A tyrosine lies amid the mostly helical site on this target, a carboxymuconolactone decarboxylase-like domain-containing protein from Burkholderiales, with both nonpolar and charged residues for company. The binder was an 80-residue miniprotein. All structures and outcomes described here came from computation, and none was measured in an experiment.

Target sequence: MNEARLPWTRIAPKSYQALAGVNASLAKSTLGPALMELVQTRVSQINGCAFCLDMHARDLRKHGESWQRINNLSTWREVGLYSERERAALNWAETMTRIADRHGDQDSAFGKLKELFSDQEIVELNWTVALINAWNRMAIGMRQPPSDKPIE

Starting binder: MKKYKIYKKLKKYLKENPTEDSEYLEEMVKMIDAFLKLNAGYDDDDDDDDDDDLKGLSFQSRFILENLLEIFIENYLKLQ

The two are predicted to dock like this:
Amino acid sequence: MNEARLPWTRIAPKSYQALAGVNASLAKSTLGPALMELVQTRVSQINGCAFCLDMHARDLRKHGESWQRINNLSTWREVGLYSERERAALNWAETMTRIADRHGDQDSAFGKLKELFSDQEIVELNWTVALINAWNRMAIGMRQPPSDKPIE
Amino acid sequence: MKKYKIYKKLKKYLKENPTEDSEYLEEMVKMIDAFLKLNAGYDDDDDDDDDDDLKGLSFQSRFILENLLEIFIENYLKLQ
């Protein structure tokens, strides 16, 4: 059990406020909270952020998400539990999160988004992905501990 | 939330006692209230001063709000 390395939200509060502002700007996205939570959870799995995984699992459960869908999220390609919109969003989220490892062609992934989402939703999805990657880096780098309360 | 109750009291005092040094705190009030309006289904009626304002917040949003409130309170106290 650890405390965070630094009280980072209070040391640089204006940066924290700006990032929180991006969260607020996405609150009414027609992507919807359920899809955004799946995306944020998957990105947090890839980056290995325990704090963010714990938090988003709680929110998935609050939205009525089954344990089966949560448990299989890291293997979403192998099962028929996710809609076409969810699969396209998850594929994009993975592609963008691993972009430093695979600086390659994203055109197929983007094309699938164009079939299933509006332009505004695509941009907001990409902001959601960028945003969770930033939160993951802050939480991991500062060793922000997850809640010690069980997930219901 | 106790920090939210403190926030509401300090917001009222700030409105009644503005100074030139309160500009940052006033910006924070606008941001916190906008955050609540967007994330909690907050309405602005004048009898709304308890934890019902926070009903509907996700766990992520509640964590963010708690930190924003803590920042506000700390900065308010530094000006006193």

At the start, the binder's fourth helix made most of the contacts, running from Phe59, beside target Arg58, Asp59 and Lys62, past target Tyr16 to Glu70, which paired with target Arg10. Its second helix lay along target Lys14, Gln17, Ala24 and Lys28. Every mutation was made in the binder, on the best design so far, called the incumbent.

Trial 1 combined L38K, N39L and E70D, and predicted binding hardly moved. In the second helix, Lys38 kept the leucine's contact with target Ala24 but not Lys28, while Leu39 settled against target Ala27, which the asparagine had only grazed. The shorter Asp70 still touched target Arg10 but lost the salt bridge. Small gains and losses may have cancelled.

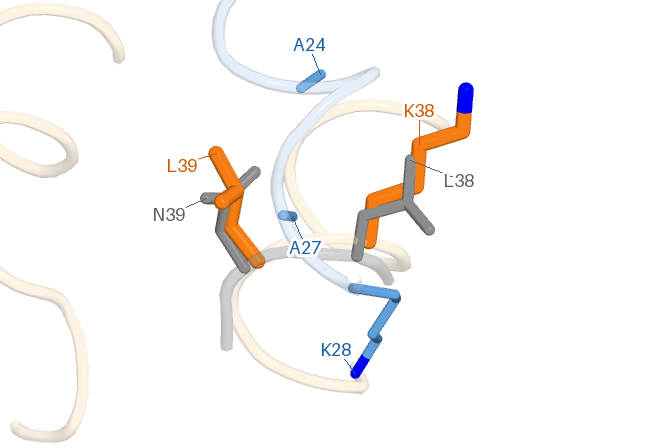
L38K and N39L near target Ala24, Ala27 and Lys28, with old side chains gray, new ones orange and target residues blue. Each close-up shows one of several predicted models, with close polar atoms joined by dashes; the text goes by what most predictions agree on, which may be fewer bonds.

Trial 2 introduced S58Y, F59Y and L68F, and the model judged the design far less likely to bind. The binder could not be placed reliably, so there were no new contacts to read. Its Leu68 had fitted against target Tyr16, Gln17 and Ala20, and loop residue Ser58 had skimmed target Asp59 and Lys62. Rings at either position may have been too bulky.

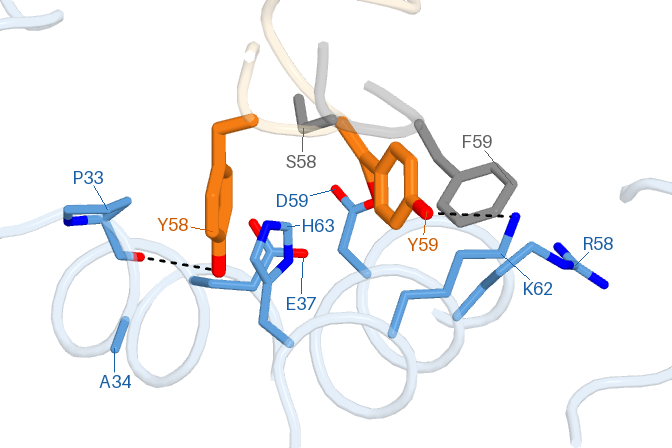
S58Y and F59Y, with target residues including Glu37, Arg58, Asp59 and Lys62.

In trial 3, F59S alone was predicted to weaken binding. The phenylalanine had rested against target Arg58, Asp59 and Lys62. Serine preserved the backbone hydrogen bond to Asp59 and added another from its side chain, but gave up the packing. Charged side chains have nonpolar stems, and covering them was apparently worth more than an extra polar contact.

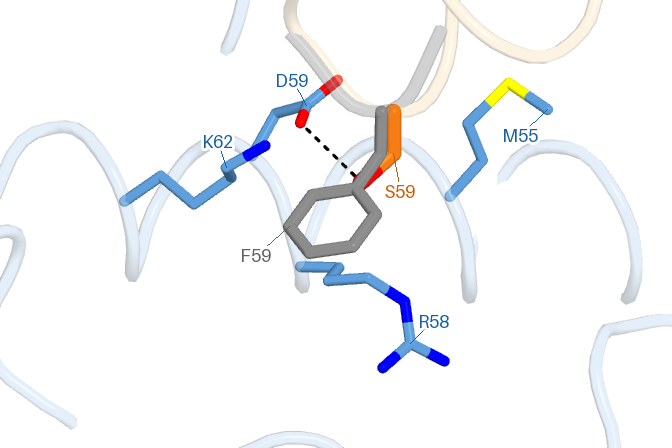
F59S beside target Met55, Arg58, Asp59 and Lys62.

Trial 4 made N39V, and the modelled interaction got stronger. Where the asparagine had only brushed target Ala24 and Ala27, valine packed against Ala24, although binder Tyr24 lost its packing on target Gln17. A compact nonpolar group plausibly suited the alanine's methyl better than an amide did. N39V was carried forward in the new incumbent.

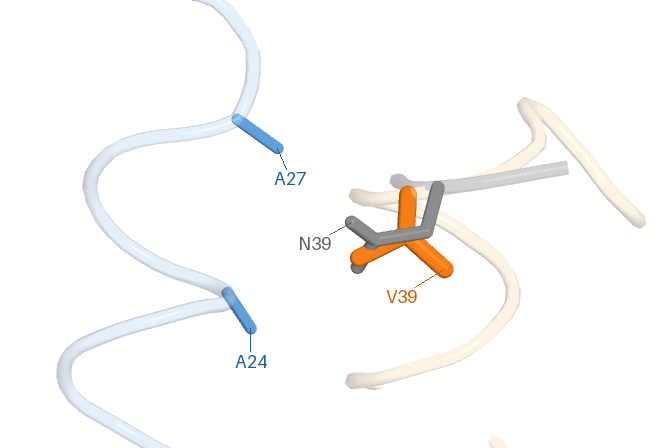
N39V opposite target Ala24 and Ala27.

With L57P, E70R and E74D, trial 5 was far inferior by the score. Binder Glu70 and Glu74 had both formed salt bridges with target Arg10. Now Arg70 set a positive charge beside it and Asp74 scarcely reached it. Pro57 in the loop stayed as marginal to target Lys62 as the leucine had been, while binder Arg62 came close to that lysine and binder Asp53 gained a backbone hydrogen bond to it. Trading attraction for repulsion was a likely cause, though no mutation was isolated.

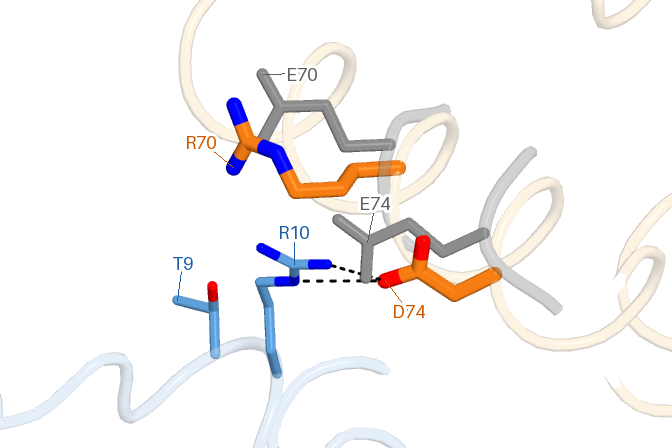
E70R and E74D near target Thr9 and Arg10.

Trial 6 brought together F59S, F63W and E70Q and scored about level with the incumbent. Ser59 again shed the ring's packing, and Gln70 lost the salt bridge to target Arg10. Binder Phe63 had touched only target Phe51 and Met55, whereas Trp63 also reached Trp8, Thr9, Tyr16 and Trp135. Since F59S alone had been unfavorable, the larger ring may have made up the difference.

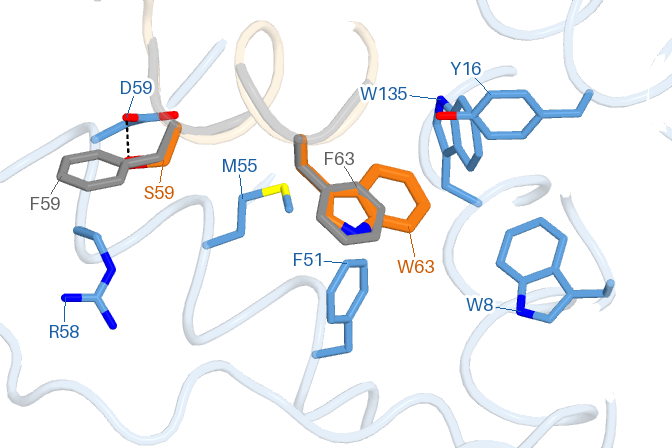
F63W and F59S, with target Trp8, Tyr16, Phe51, Met55, Arg58, Asp59 and Trp135.

Trial 7, comprising F59P, Q60G and E70R, weakened the modelled interaction. Pro59 touched the same target residues as the phenylalanine but lacked the backbone hydrogen bond to Asp59, as proline has no amide hydrogen to donate. Gly60 kept its own backbone bond but lost the glutamine's packing on target Met55 and His56. Arg70 again crowded target Arg10 with like charge, and it gained a hydrogen bond to target Thr9 while binder Asn67 lost one. Any of these could have contributed.

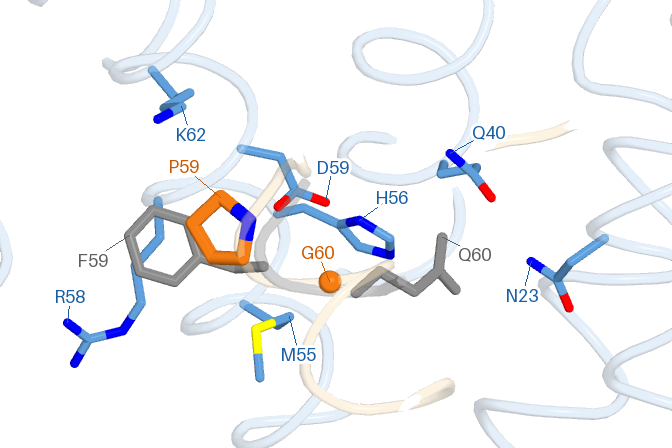
F59P and Q60G near target Met55, His56, Arg58, Asp59 and Lys62.

Trial 8 repeated F59S, now with Val39 present, and the binder was again less likely to bind, by the model. Serine exchanged the ring's packing for a hydrogen bond to target Asp59, and binder Val39 came away from target Ala24. The repeat supported the value of a ring here.

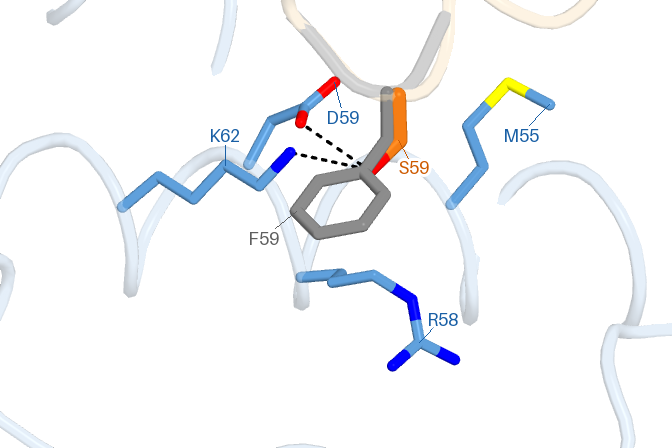
F59S with target Met55, Arg58, Asp59 and Lys62 around it.

L38Q, in trial 9, left predicted binding essentially unchanged. Glutamine lay against target Ala24 as leucine had, although binder Val39 lost that contact. Position 38 did not seem to require a hydrophobic residue.

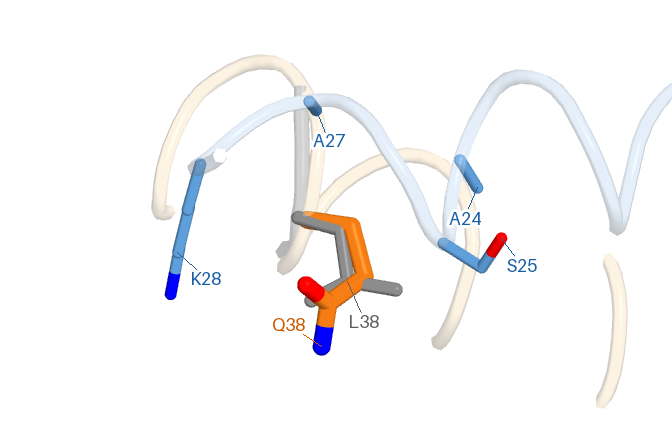
L38Q alongside target Ala24, Ser25, Ala27 and Lys28.

Trial 10 tested M28T, with no appreciable effect on the score. Both side chains made only glancing contact with target Gln17, so there was probably little to lose. The salt bridge from binder Glu70 to target Arg10 also disappeared, without an evident cost.

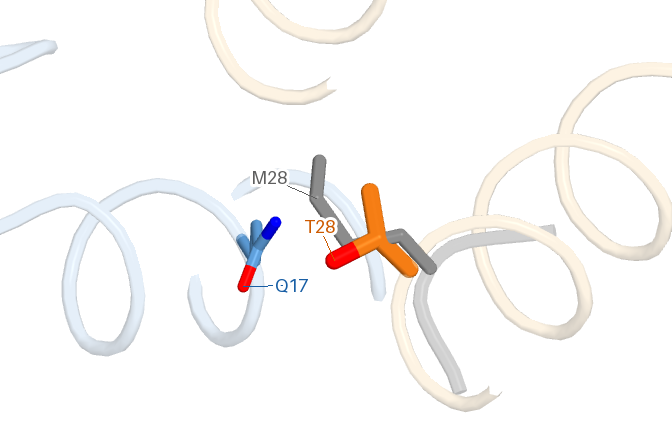
M28T next to target Gln17.

Trial 11 installed L38Y, L57Y and F59W, which were predicted to weaken binding greatly. Tyr38 merely skimmed target Ala24, Ala27 and Lys28, and binder Phe35 lost its hold on Ala24. Trp59 kept target Arg58 and Asp59 but not Lys62. That lysine gained a hydrogen bond to the backbone of binder Tyr57, along with a like-charged neighbor in binder Arg62. New hydrogen bonds to target Gln40 and Tyr16 did not rescue the design, perhaps because the added bulk had disturbed its seating.

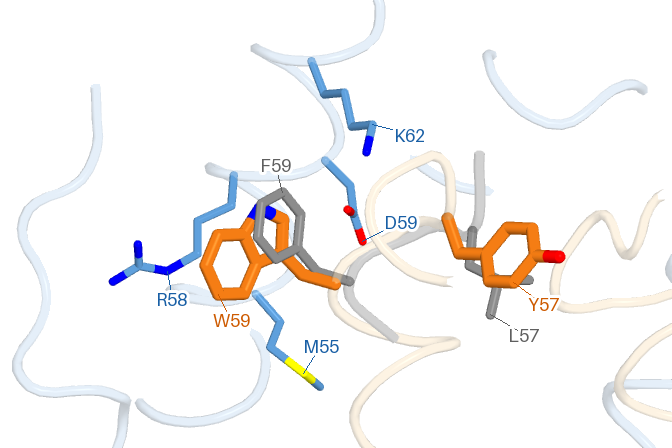
F59W and L57Y near target Met55, Arg58, Asp59 and Lys62.

In trial 12, Q60F made the design neither more nor less likely to bind, by the model. The ring retained the glutamine's contacts with target Met55, His56 and Asp59 and added Trp135, while binder Ile64 gained contacts with target Tyr16 and Ala20. The contacts did not explain why the extra packing brought no benefit.

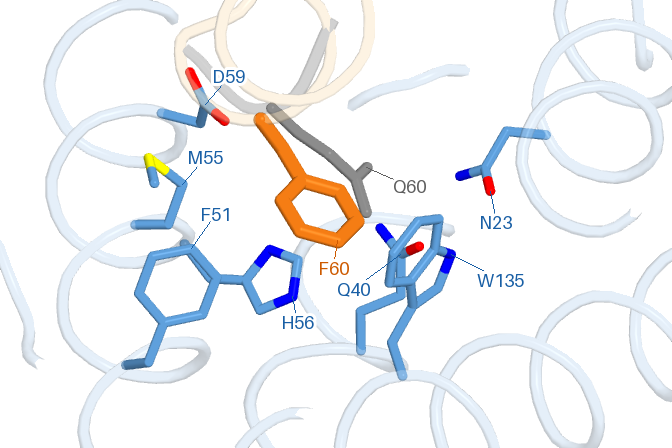
Q60F among target residues including Phe51, Met55, His56, Asp59 and Trp135.

Trial 13 carried L38F, I71W and E74N, and the modelled interaction became much weaker. No dependable bound structure emerged. In the incumbent, Leu38 had met target Ala24, Ile71 had sat on target Pro13, and Glu74 had paired with target Arg10. Oversized rings or the missing charge could have been responsible.

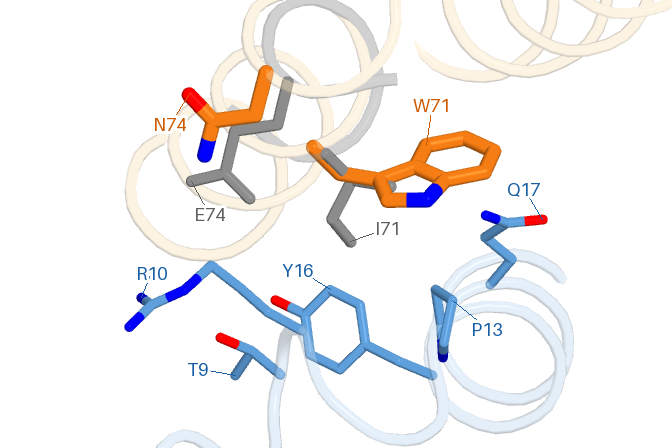
I71W and E74N, with target Thr9, Arg10, Pro13, Tyr16 and Gln17.

Trial 14 joined L38Q, G41D and F63W, and the result was superior by the score. Gln38 stayed on target Ala24, though binder Val39 left it, and loop position 41 made no lasting contact before or after. Trp63 extended the phenylalanine's reach from target Phe51 and Met55 to Trp8, Tyr16 and Trp135. Neighboring binder Ile64 gained packing on target Ala20 and Trp135 and a backbone hydrogen bond to Tyr16. A fuller fit in this aromatic pocket was the likeliest explanation, consistent with trial 6, but F63W was never tested apart from other mutations. All three were carried forward in the new incumbent.

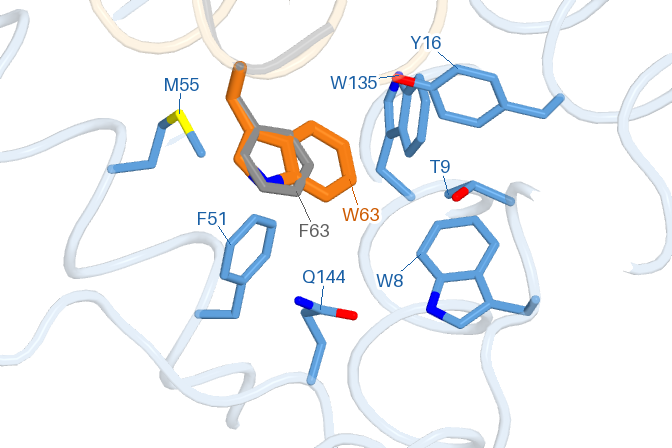
F63W amid target Trp8, Thr9, Tyr16, Phe51, Met55, Trp135 and Gln144.

Trial 15 made F59Y, and the modelled interaction held steady. Tyrosine reproduced the packing on target Arg58, Asp59 and Lys62 and the backbone hydrogen bond. The hydroxyl was tolerated, suggesting that the trouble in trial 2 had involved S58Y or L68F.

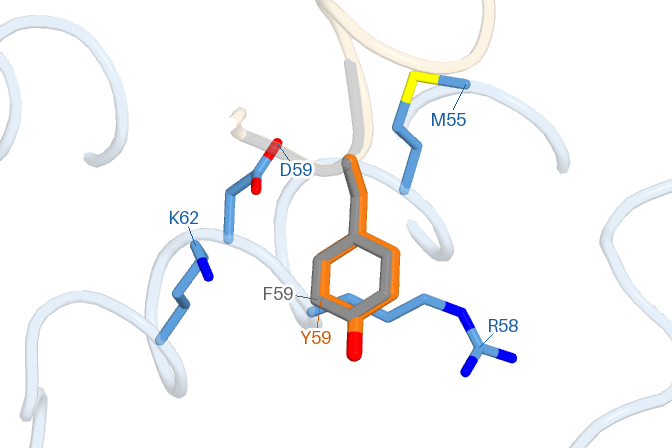
F59Y beside target Met55, Arg58, Asp59 and Lys62.

M31T, D44E and F59S, in trial 16, gave a design inferior by the score. Thr31 lost the methionine's contact with target Gln17, and loop position 44 remained without a steady partner. Ser59 hydrogen-bonded to both Asp59 and Lys62 of the target, yet once more lacked the ring's packing. That fitted the earlier F59S results, though M31T may have added to the loss.

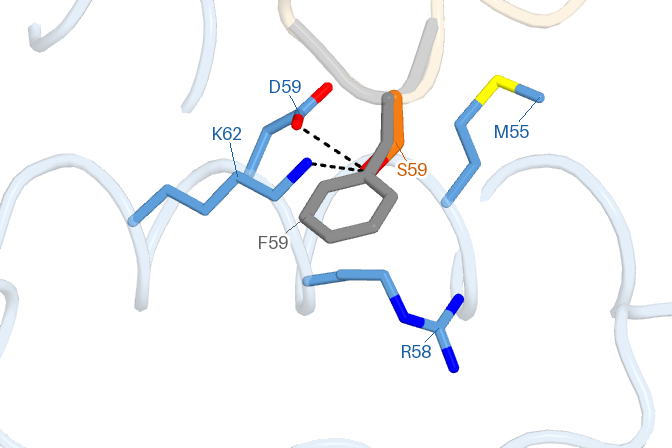
F59S facing target Met55, Arg58, Asp59 and Lys62.

Trial 17 tried E74D, and predicted binding stayed about the same. Aspartate gave up the glutamate's packing against target Arg10 but kept the salt bridge. With Glu70 in place, the shorter acid apparently sufficed.

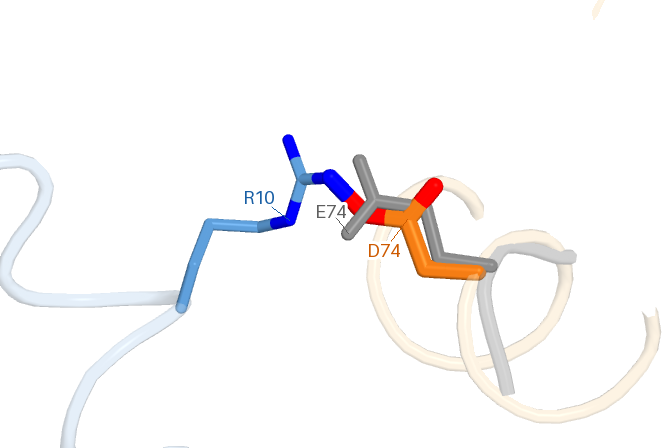
E74D near target Arg10.

The best design overall was that of trial 14, which differed from the start by L38Q, N39V, G41D and F63W. It was superior to the start by the score, and its interface was predicted with confidence.

Final binder: MKKYKIYKKLKKYLKENPTEDSEYLEEMVKMIDAFLKQVADYDDDDDDDDDDDLKGLSFQSRWILENLLEIFIENYLKLQ

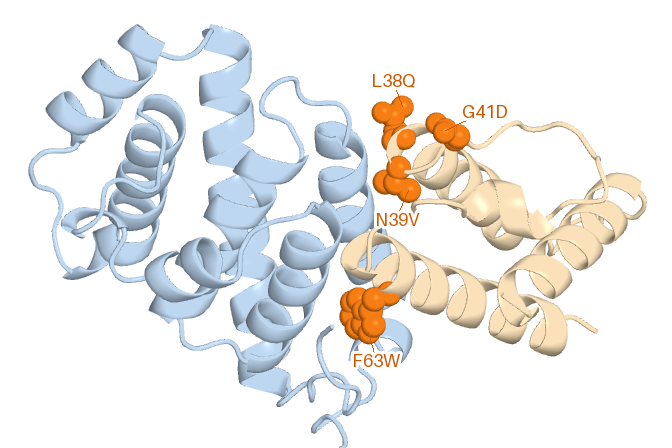
The final complex, with the target pale blue, the binder pale orange and side chains that differ from the start as orange spheres.

The predictions favored an interface carried by the binder's fourth helix. Position 59 called for phenylalanine or tyrosine over target Arg58, Asp59 and Lys62, with its backbone hydrogen bond intact. Position 63 appeared best served by tryptophan among target Trp8, Tyr16, Phe51, Met55 and Trp135, while position 60 accepted glutamine or phenylalanine. Binder Ile64, Asn67, Leu68 and Ile71 surrounded target Tyr16, and acids at 70 and 74 complemented target Arg10, although a single salt bridge seemed dispensable. In the second helix, valine was preferred to asparagine at 39, even though its contact with target Ala24 did not persist, and positions 28 and 38 tolerated polar residues.

The clearest thing to avoid, by the model, was serine at 59. Designs with arginine at 70, proline at 57 or 59, glycine at 60, tryptophan at 59, or aromatic rings at 38, 57, 58, 68 or 71 also fared worse, but those mutations appeared only in combinations, so their individual costs remained uncertain.